# Editing an antibody against a PqqD family protein

The target is a PqqD family protein from Desulfosporosinus. Its binding site centres on a helix, together with the loop leading into it and the strands alongside.

Target sequence: MTFKIKLKTGFFKTQPYDLILGKGQIILTPLEDNYDRCLVINGEDLQAIWIIIRNVSAELEIMTATNSYIASFTDHTYLEEVSIVLAKEFGRKVILQDEF

Starting antibody Fv: VH: EVKLVESGGGLVQPGGSLKLSCAASGITFDESSMSWVRQTPEKRLEWVAYILFVFGFKYYPDTVKGRFTISRDNAKNSLYLQMSSLRSEDTAMYYCARAYFDEDYGLFMDVWGAGTTVTVSS VL: DIQMTQSPSSLSASLGGKVTITCKASQDIDNYLAWYQHKPGKGPRLLIQYASTLQPDIPSRFTGSGSGRDYSFSISNLEPEDIAIYYCLQRKNYRTFGGGTQLEIK

A model of the two together, with the target as the first chain:
């Protein structure tokens, strides 16, 4: 399944990406033609995925041994589907975090 | 066959509290996302609560947020709606509904109960 | 919130006829739209999901179409059992019902 997100690419910078979930993988594909790379995260390299619910938005923090990626949604549009797919694909690596 | 039966409705004064129950049968309840939807006296349908079957995510519209709490007991195949600080505009027929996940189409409420009536008046 | 404008609010038609009900969303909902039938004393019944996908055991005389913001629902070969209130529902973002359409058969 594919979801439209904003990926944190700098301290105060986000860029539009496609988040693709399936086949035990997380794929982050840039939507802008600006030479940003496609990122492929295999489930075996994944340490955790944090689902962080905010008042009007939601975030995913995707953690590997070497990197952390923060993807955000402008509203809760995909949260239900993303949560189900993450649970099916990655199981116990997915953690809900209450904000505050 | 999937069957949902609501109970716990009644007459309550403004500011009061009431707990609705929904008993489910014929489904894999712990794999079902659940909703409460109400029909007002004006025949409008309003979604009032949703609980996802993974992680127990709960969602409410602003009209009931902070006053209503959805919960589930998977061991009892039961869904609940705790209502507090009730107002006259909460008067409605309350339905529980099951949503199944379709990988192509997402989550739609496909099975509903017959409803339970809540009347909030002085 | 995404608002749904459903038209008409009521309609009357003859047995064996055809009726069409429309819903317009305040923004694109990408076919995340369902149609429900509601009769007194019963819960709503899902007829159509994802704008056009007919549910199991629903007769093919019920149809749905549309995309973007504009959606239509039709019943052909009207039967007495079709007397009900019909609602659209969007679930692109949260859930919002249309105002409903009361169908009468004369």
């Amino acid at each position: 399944m594919t979801f439209k997100i904003k990926l944190k690419t700098g301290f105060f910078k986000t860029q539009p990406y496609d988040l693709i979930l399936g086949k035990g993988q997380i794929i982050l594909t840039p939507l802008e033609d600006n030479y940003d790379r496609c990122l492929v995260i295999n489930g075996e390299d994944l340490q955790a995925i944090w689902i962080i619910i905010r008042n009007v938005s939601a975030e995913l923090e995707i953690m590997t041994a070497t990197n952390s990626y923060i993807a955000s949604f402008t509203d809760h549009t995909y949260l239900e589907e993303v949560s189900i797919v993450l649970a099916k694909e990655f199981g116990r690596k997915v953690i809900l975090q209450d904000e505050f | 066959e999937v069957k949902l039966v609501e109970s716990g409705g009644g007459l309550v004064q403004p500011g009061g509290s009431l707990k609705l129950s929904c008993a489910a049968s014929g489904i894999t309840f712990d794999e079902s996302s659940m909703s409460w939807v109400r029909q007002t006296p004006e025949k409008r349908l309003e979604w009032v609560a949703y609980i996802l079957f993974v992680f127990g995510f709960k969602y409410y519209p602003d009209t009931v947020k902070g006053r209503f709490t959805i919960s589930r007991d998977n061991a009892k195949n039961s869904l609940y709606l705790q209502m507090s600080s009730l107002r006259s505009e909460d008067t409605a027929m309350y339905y529980c509904a099951r949503a199944y996940f379709d990988e192509d189409y997402g989550l739609f409420m496909d099975v509903w109960g017959a409803g339970t009536t809540v009347t909030v008046s002085s | 919130d995404i608002q749904m404008t459903q038209s008409p609010s009521s309609l009357s038609a003859s047995l064996g006829g055809k009726v069409t009900i429309t819903c317009k969303a305040s923004q694109d909902i990408d076919n995340y739209l369902a149609w429900y039938q509601h009769k007194p004393g019963k819960g709503p019944r899902l007829l159509i999901q994802y704008a056009s996908t007919l549910q199991p055991d629903i007769p093919s005389r019920f149809t749905g179409s549309g995309s973007g913001r504009d959606y239509s629902f039709s019943i052909s070969n009207l039967e007495p059992e079709d007397i009900a209130i019909y609602y659209c529902l969007q679930r692109k973002n949260y859930r919002t019902f249309g105002g409903g359409t009361q169908l009468e058969i004369k």

Every structure and binding effect described here is predicted by computer, not measured. Residues are numbered sequentially along each chain. Each mutant is built on and compared with the current lead, initially the starting antibody.

## Heavy-chain F55I and L107V

Heavy-chain Phe55 rests on target Ile51, Ser83, Ala87 and Val94, and heavy-chain Leu107 on target Glu80 and Ile84. What happens when both shrink but stay hydrophobic?

Prediction: No appreciable change, so the current lead stays. Ile55 keeps target Ile51 and Ser83 and trades the other two for Leu96. Val107 leaves target Ile84 but makes a backbone hydrogen bond to Glu81. The two effects may offset each other.

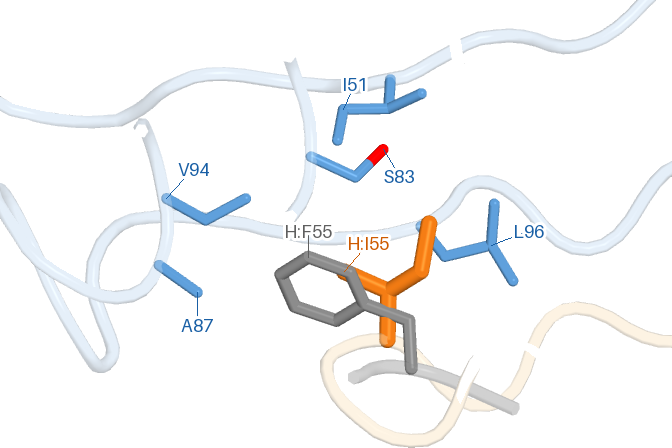
Heavy-chain F55I beside target Ile51, Ala87 and Val94, with the old side chain gray, the new one orange and target residues blue. Only one of the repeated predictions is pictured each time, with dashes for its possible hydrogen bonds; some don't hold up in repeat predictions, and the text doesn't count them.

## Heavy-chain F57T and light-chain R95Y

Heavy-chain Phe57 lies against target Ile53, Ser83 and Leu96, while light-chain Arg95 forms a salt bridge with target Glu80. How do two neutral, hydroxyl-bearing replacements fare?

Prediction: A large predicted loss. The antibody cannot be placed reliably, so its new contacts are unknown. Removing the charge that pairs with target Glu80 is a plausible cause, though either edit could contribute.

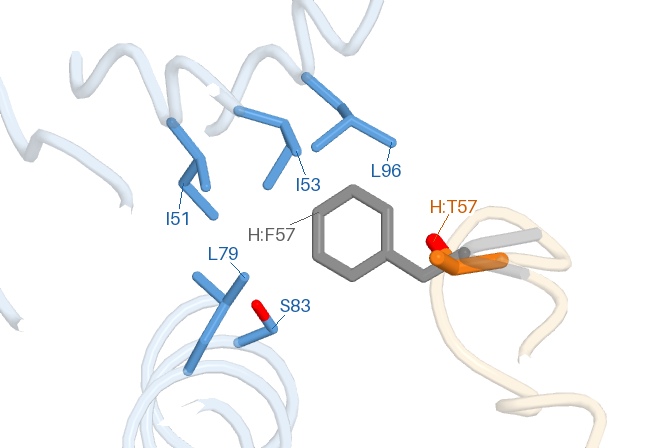
Heavy-chain F57T near target Ile53, Ser83 and Leu96.

## Heavy-chain V54N and G106H

Heavy-chain Val54 sits on target Ser83, Ile84 and Ala87, and heavy-chain Gly106 grazes target Glu81. What follows from putting polar side chains at both positions?

Prediction: The pair brings a predicted loss, with no dependable model of the complex. Asparagine may suit the largely nonpolar patch poorly, or histidine may not fit where glycine does.

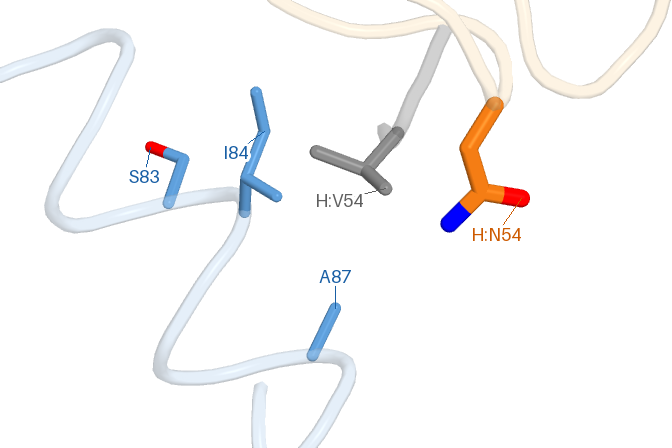
Heavy-chain V54N, overlaid on the earlier pose, with target Ser83, Ile84 and Ala87.

## Heavy-chain L52N and light-chain R95Y

Heavy-chain Leu52 touches target Glu80 and Ile84, and light-chain Arg95 pairs with that same glutamate. What if the leucine turns polar and the arginine aromatic?

Prediction: The predicted loss is large, and the binding geometry is uncertain. R95Y now appears in two large losses, which casts suspicion on the missing salt bridge without isolating it.

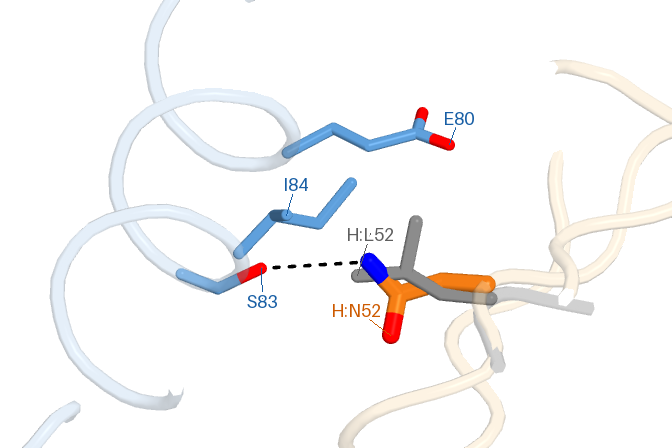
Heavy-chain L52N beside target Glu80, Ser83 and Ile84.

## Heavy-chain Y59N and light-chain K92I

Heavy-chain Tyr59 leans on target Leu79 and Glu80, and light-chain Lys92 on target Thr77. What comes of trading a ring for an amide, and a charge for a branched hydrocarbon?

Prediction: A predicted gain, and this mutant becomes the current lead. Asn59 hydrogen-bonds to target His76. Ile92 contacts target Thr77 and Tyr78, with a backbone-to-backbone hydrogen bond to the latter. Further hydrogen bonds involving backbone link heavy-chain Leu107 to target Glu81 and light-chain Asn93 to target His76. Together, the edits seem to seat the antibody better against the loop before the helix.

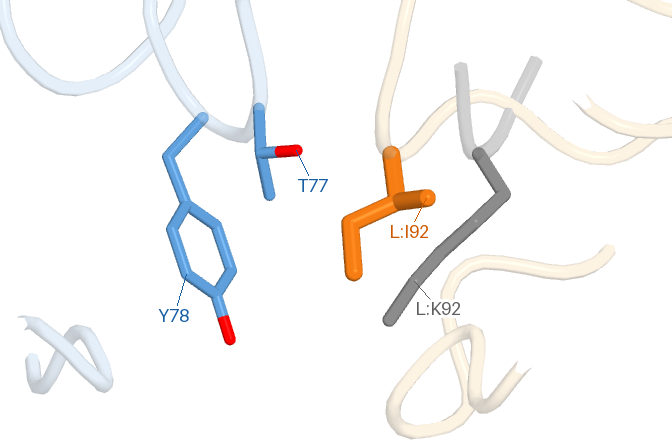
Light-chain K92I with target Thr77 and Tyr78.

## Heavy-chain Y50L and L52G

Heavy-chain Tyr50 and Leu52 both meet target Glu80, and the leucine also reaches target Ile84. How much does their bulk matter?

Prediction: Predicted binding is about level, and neither edit is kept. Leu50 still lies against target Glu80, while Gly52 hardly reaches it. Heavy-chain Ser33 and the backbone of heavy-chain Phe53 gain hydrogen bonds to that glutamate, perhaps balancing contacts lost at target Tyr78, Ile84 and Ala87.

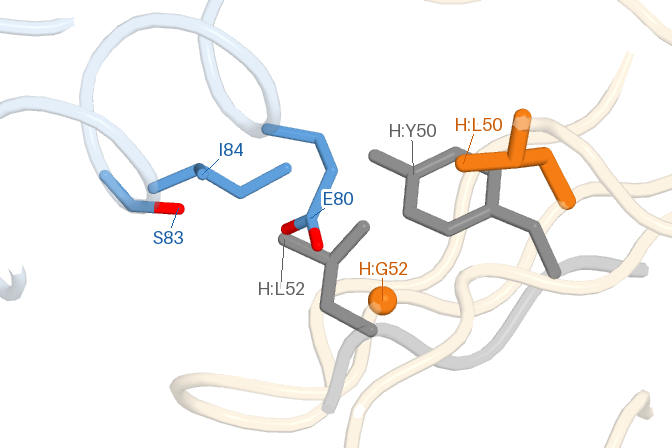
Heavy-chain L52G and Y50L near target Glu80, Ser83 and Ile84.

## Heavy-chain S33R and light-chain N93W

Heavy-chain Ser33 only brushes target Ile84. Light-chain Asn93 hydrogen-bonds to target Asp75 and the backbone of His76. What do much larger side chains do here?

Prediction: They give a large predicted loss and no trustworthy placement. Tryptophan probably cannot reproduce the small amide's hydrogen bonds, and either newcomer could crowd the interface.

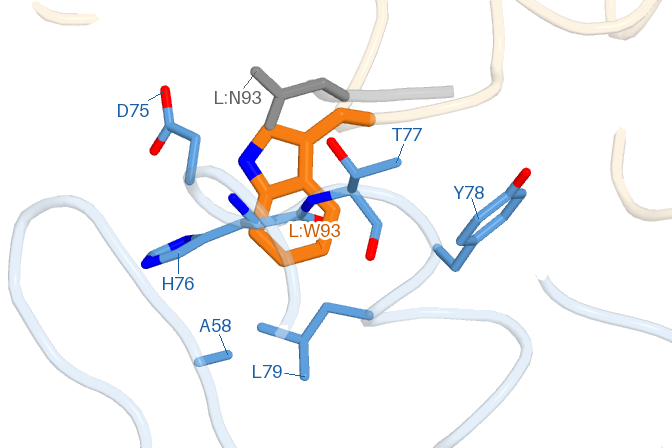
Light-chain N93W, overlaid on the earlier pose, with target Asp75, His76 and Thr77.

## Heavy-chain L52R and light-chain Y32W

Heavy-chain Leu52 contacts target Glu80 and Ile84, while light-chain Tyr32 contacts target Tyr78 and Glu81. How does this acidic stretch receive an added positive charge and a wider ring?

Prediction: A large loss is predicted, with no clear bound arrangement. A nearby opposite charge does not guarantee a salt bridge, and either larger side chain may lack room.

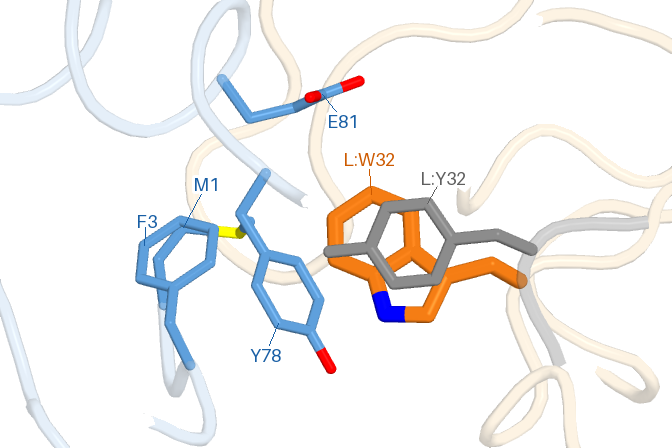
Light-chain Y32W among target Met1, Phe3, Tyr78 and Glu81.

## Light-chain D30E

Light-chain Asp30 makes a salt bridge with target Lys4 and a hydrogen bond to target Tyr78. What does one extra methylene change when the charge stays the same?

Prediction: It yields a predicted gain, and D30E joins the current lead. Glu30 keeps the hydrogen bond and also packs against target Tyr78, although the salt bridge is gone. The longer side chain probably fits the ring better.

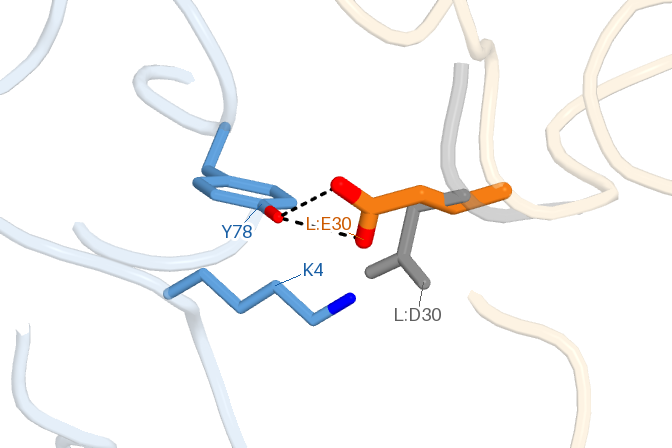
Light-chain D30E with target Lys4 and Tyr78.

## Heavy-chain Y50T and F57S

Heavy-chain Tyr50 rests on target Glu80, and heavy-chain Phe57 now lies on target Ile53, Leu79 and Leu96. What happens when both rings give way to small hydroxyl-bearing side chains?

Prediction: The result is a predicted gain, and both edits are carried forward. Thr50 and Ser57 scarcely touch the target. Heavy-chain Asn59 moves its hydrogen bond from target His76 to Glu80, and light-chain Tyr94 settles against that glutamate, while light-chain Asn93 loses its bond to target His76. Less bulk may let the neighbours close around the glutamate.

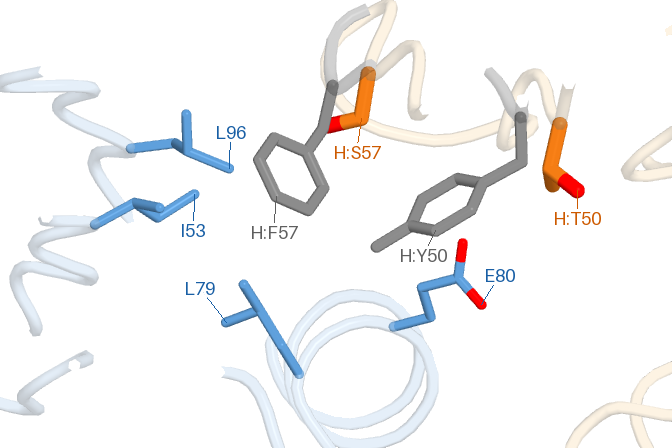
Heavy-chain F57S and Y50T near target Ile53, Leu79, Glu80 and Leu96.

## Heavy-chain F55K and F101S

Heavy-chain Phe55 sits among target Ile51, Ser83, Ala87, Val94 and Leu96. Heavy-chain Phe101 covers target Met1, Glu81, Ile84 and Val85. What if these two rings give way to polar side chains?

Prediction: A large predicted loss follows, and the model finds no convincing complex. Both rings cover mostly hydrophobic surfaces, which charged lysine and small serine are unlikely to complement.

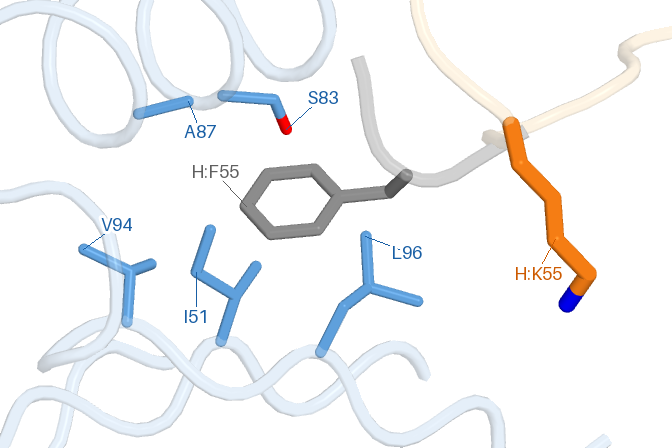
Heavy-chain F55K, overlaid on the earlier pose, with target Ile51, Val94 and Leu96.

## Heavy-chain V54F and light-chain R95A

Heavy-chain Val54 meets target Ser83, Ile84 and Ala87, and light-chain Arg95 bridges to target Glu80. What is the effect of enlarging the first and trimming the second?

Prediction: This mutant shows a large predicted loss, and its contacts cannot be read reliably. Alanine cannot form the salt bridge, and phenylalanine may be too big to lie against the helix.

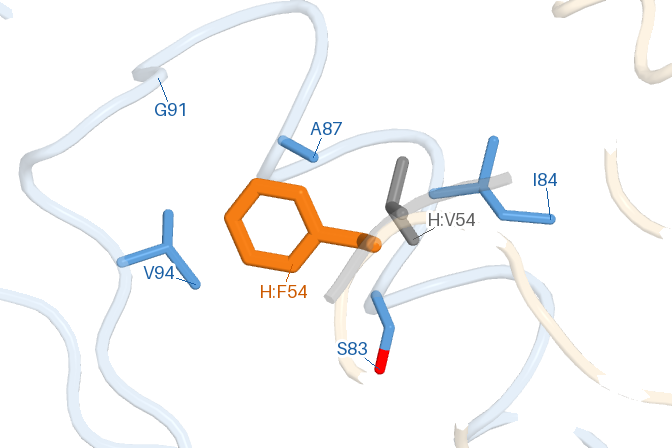
Heavy-chain V54F beside target Ser83, Ile84 and Ala87.

## Heavy-chain F55I

Heavy-chain Phe55 spans target Ser83 and Ala87 on the helix and Ile51, Val94 and Leu96 on the strands. How does isoleucine fare as the only edit?

Prediction: The predicted loss is large. Ile55 retains only target Ser83 and Leu96, and a regained contact between heavy-chain Leu52 and target Ile84 does not compensate. Isoleucine apparently underfills this hollow. The earlier F55I mutant, which shows little change, also carries L107V and lacks the later edits, so either difference could explain the contrast.

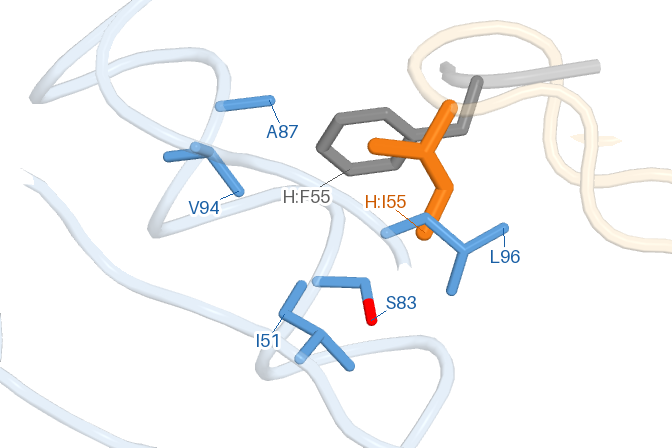
Heavy-chain F55I among target Ile51, Ser83, Ala87, Val94 and Leu96.

## Heavy-chain F53W and F55P

Heavy-chain Phe53 touches target Ile84, and heavy-chain Phe55 fills the hollow between helix and strands. What do a larger ring and a proline do to this CDR-H2 loop?

Prediction: They produce a large predicted loss, and the antibody shifts. Trp53 meets target Ala87, Pro55 merely grazes target Leu96, and heavy-chain Val54 leaves the helix for that leucine. The vacated hollow is a likely cause, and proline may also distort the loop.

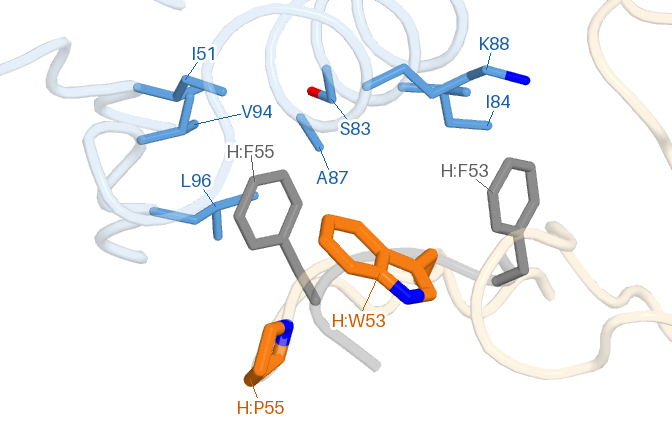
Heavy-chain F55P and F53W near target Ile84, Ala87 and Leu96.

## Heavy-chain L52F

In the current lead, heavy-chain Leu52 lies against target Glu80 alone. What does a larger hydrophobic side chain bring?

Prediction: A large predicted loss. Phe52 adds target Leu79, and light-chain Asn93 gains contacts with target His76 and Thr77. However, heavy-chain Phe55 loses target Ile51, and both heavy-chain Asn59 and light-chain Tyr94 lose target Glu80. The ring seems to displace interactions worth more than those it adds.

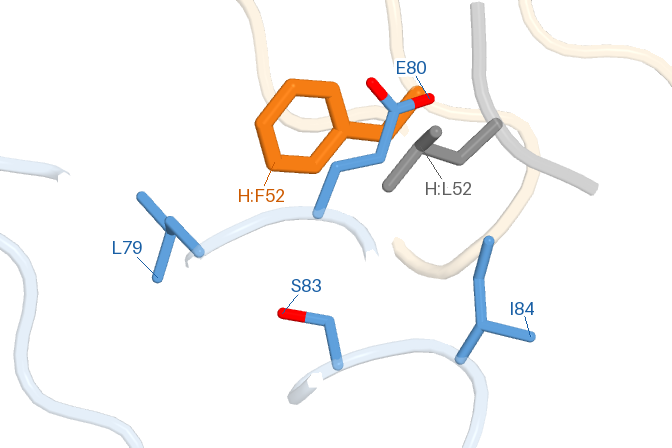
Heavy-chain L52F beside target Leu79, Glu80, Ser83 and Ile84.

## Heavy-chain F101D

Heavy-chain Phe101, in CDR-H3, contacts target Met1, Glu81, Ile84 and Val85. With target Lys88 nearby, how does aspartate do?

Prediction: The edit causes a large predicted loss. Asp101 exchanges all four contacts for a backbone hydrogen bond to target Lys88. Heavy-chain Tyr105 moves onto target Met1 and Val85, while heavy-chain Leu107 loses its contact with target Glu80 and its hydrogen bond to Glu81. A short acid probably suits neither the hydrophobic patch nor the adjacent glutamate.

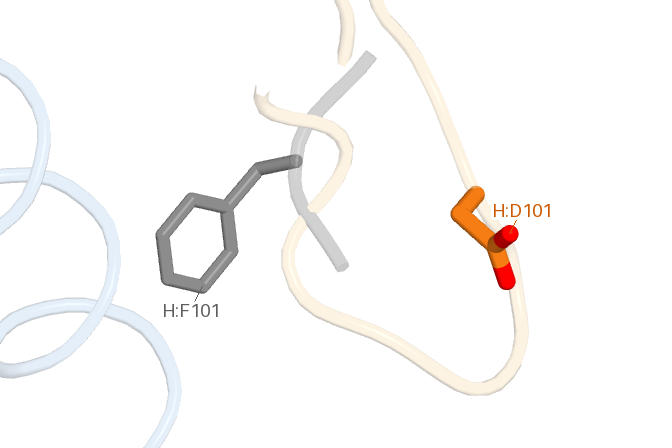
Heavy-chain F101D, with the earlier antibody overlaid on the new pose.

## Heavy-chain F53P and light-chain R95E

Heavy-chain Phe53 rests on target Ile84, and light-chain Arg95 pairs with target Glu80. What follows from a proline at one and a reversed charge at the other?

Prediction: There is a large predicted loss, with no reliable structure to inspect. Glu95 would be expected to repel target Glu80, though the proline may share the blame.

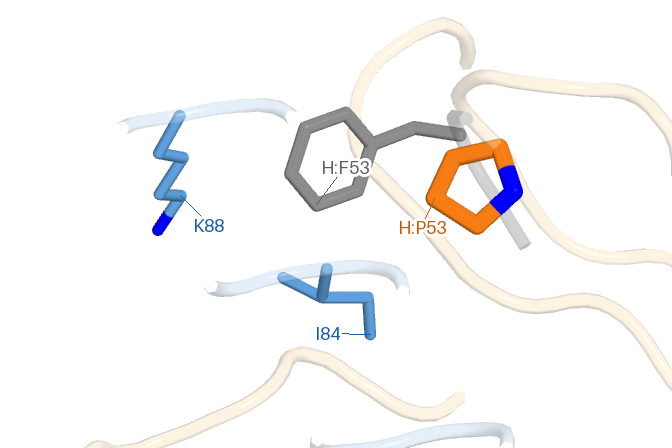
Heavy-chain F53P with target Ile84 and Lys88.

## What does this target want from a binder?

The best design carries heavy-chain Y50T, F57S and Y59N with light-chain D30E and K92I. It shows a large predicted gain over the start, and its interface is modelled with confidence.

Final antibody Fv: VH: EVKLVESGGGLVQPGGSLKLSCAASGITFDESSMSWVRQTPEKRLEWVATILFVFGSKNYPDTVKGRFTISRDNAKNSLYLQMSSLRSEDTAMYYCARAYFDEDYGLFMDVWGAGTTVTVSS VL: DIQMTQSPSSLSASLGGKVTITCKASQDIENYLAWYQHKPGKGPRLLIQYASTLQPDIPSRFTGSGSGRDYSFSISNLEPEDIAIYYCLQRINYRTFGGGTQLEIK

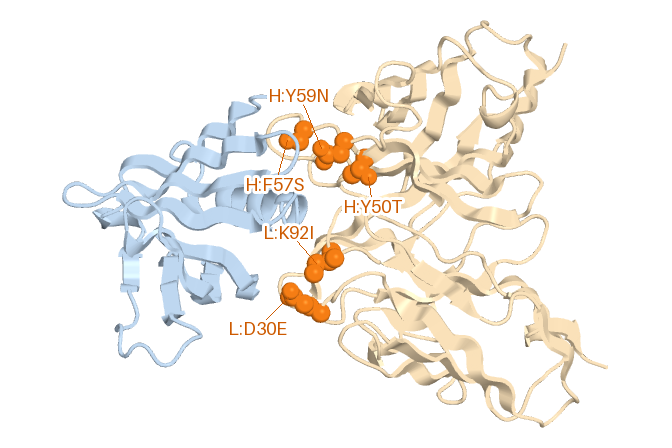
The final complex, with the target pale blue, the antibody pale orange and side chains that differ from the start as orange spheres.

The predictions favor two aromatic anchors: heavy-chain Phe55 between the target's helix and strands, and heavy-chain Phe101 over target Met1, Ile84 and Val85. A single edit at either gives a large predicted loss. Heavy-chain Phe53, Val54 and Leu107 add hydrophobic cover around target Ile84.

They also favor positive partners for the helix's glutamates, with light-chain Arg95 at target Glu80 and light-chain Arg91 at target Glu81. Every mutant lacking Arg95 shows a large predicted loss, although each carries a second edit, and Arg91 is untested.

Along the target loop from Asp75 to Tyr78, the favored design combines packing with hydrogen bonds through light-chain Glu30, Ile92, Asn93 and Tyr94. Small polar residues suit heavy-chain positions 50, 57 and 59, on the evidence of paired edits.

The predictions argue against charged residues at the aromatic anchors, anything bulkier than leucine at heavy-chain position 52, and leaving target Glu80 without its arginine.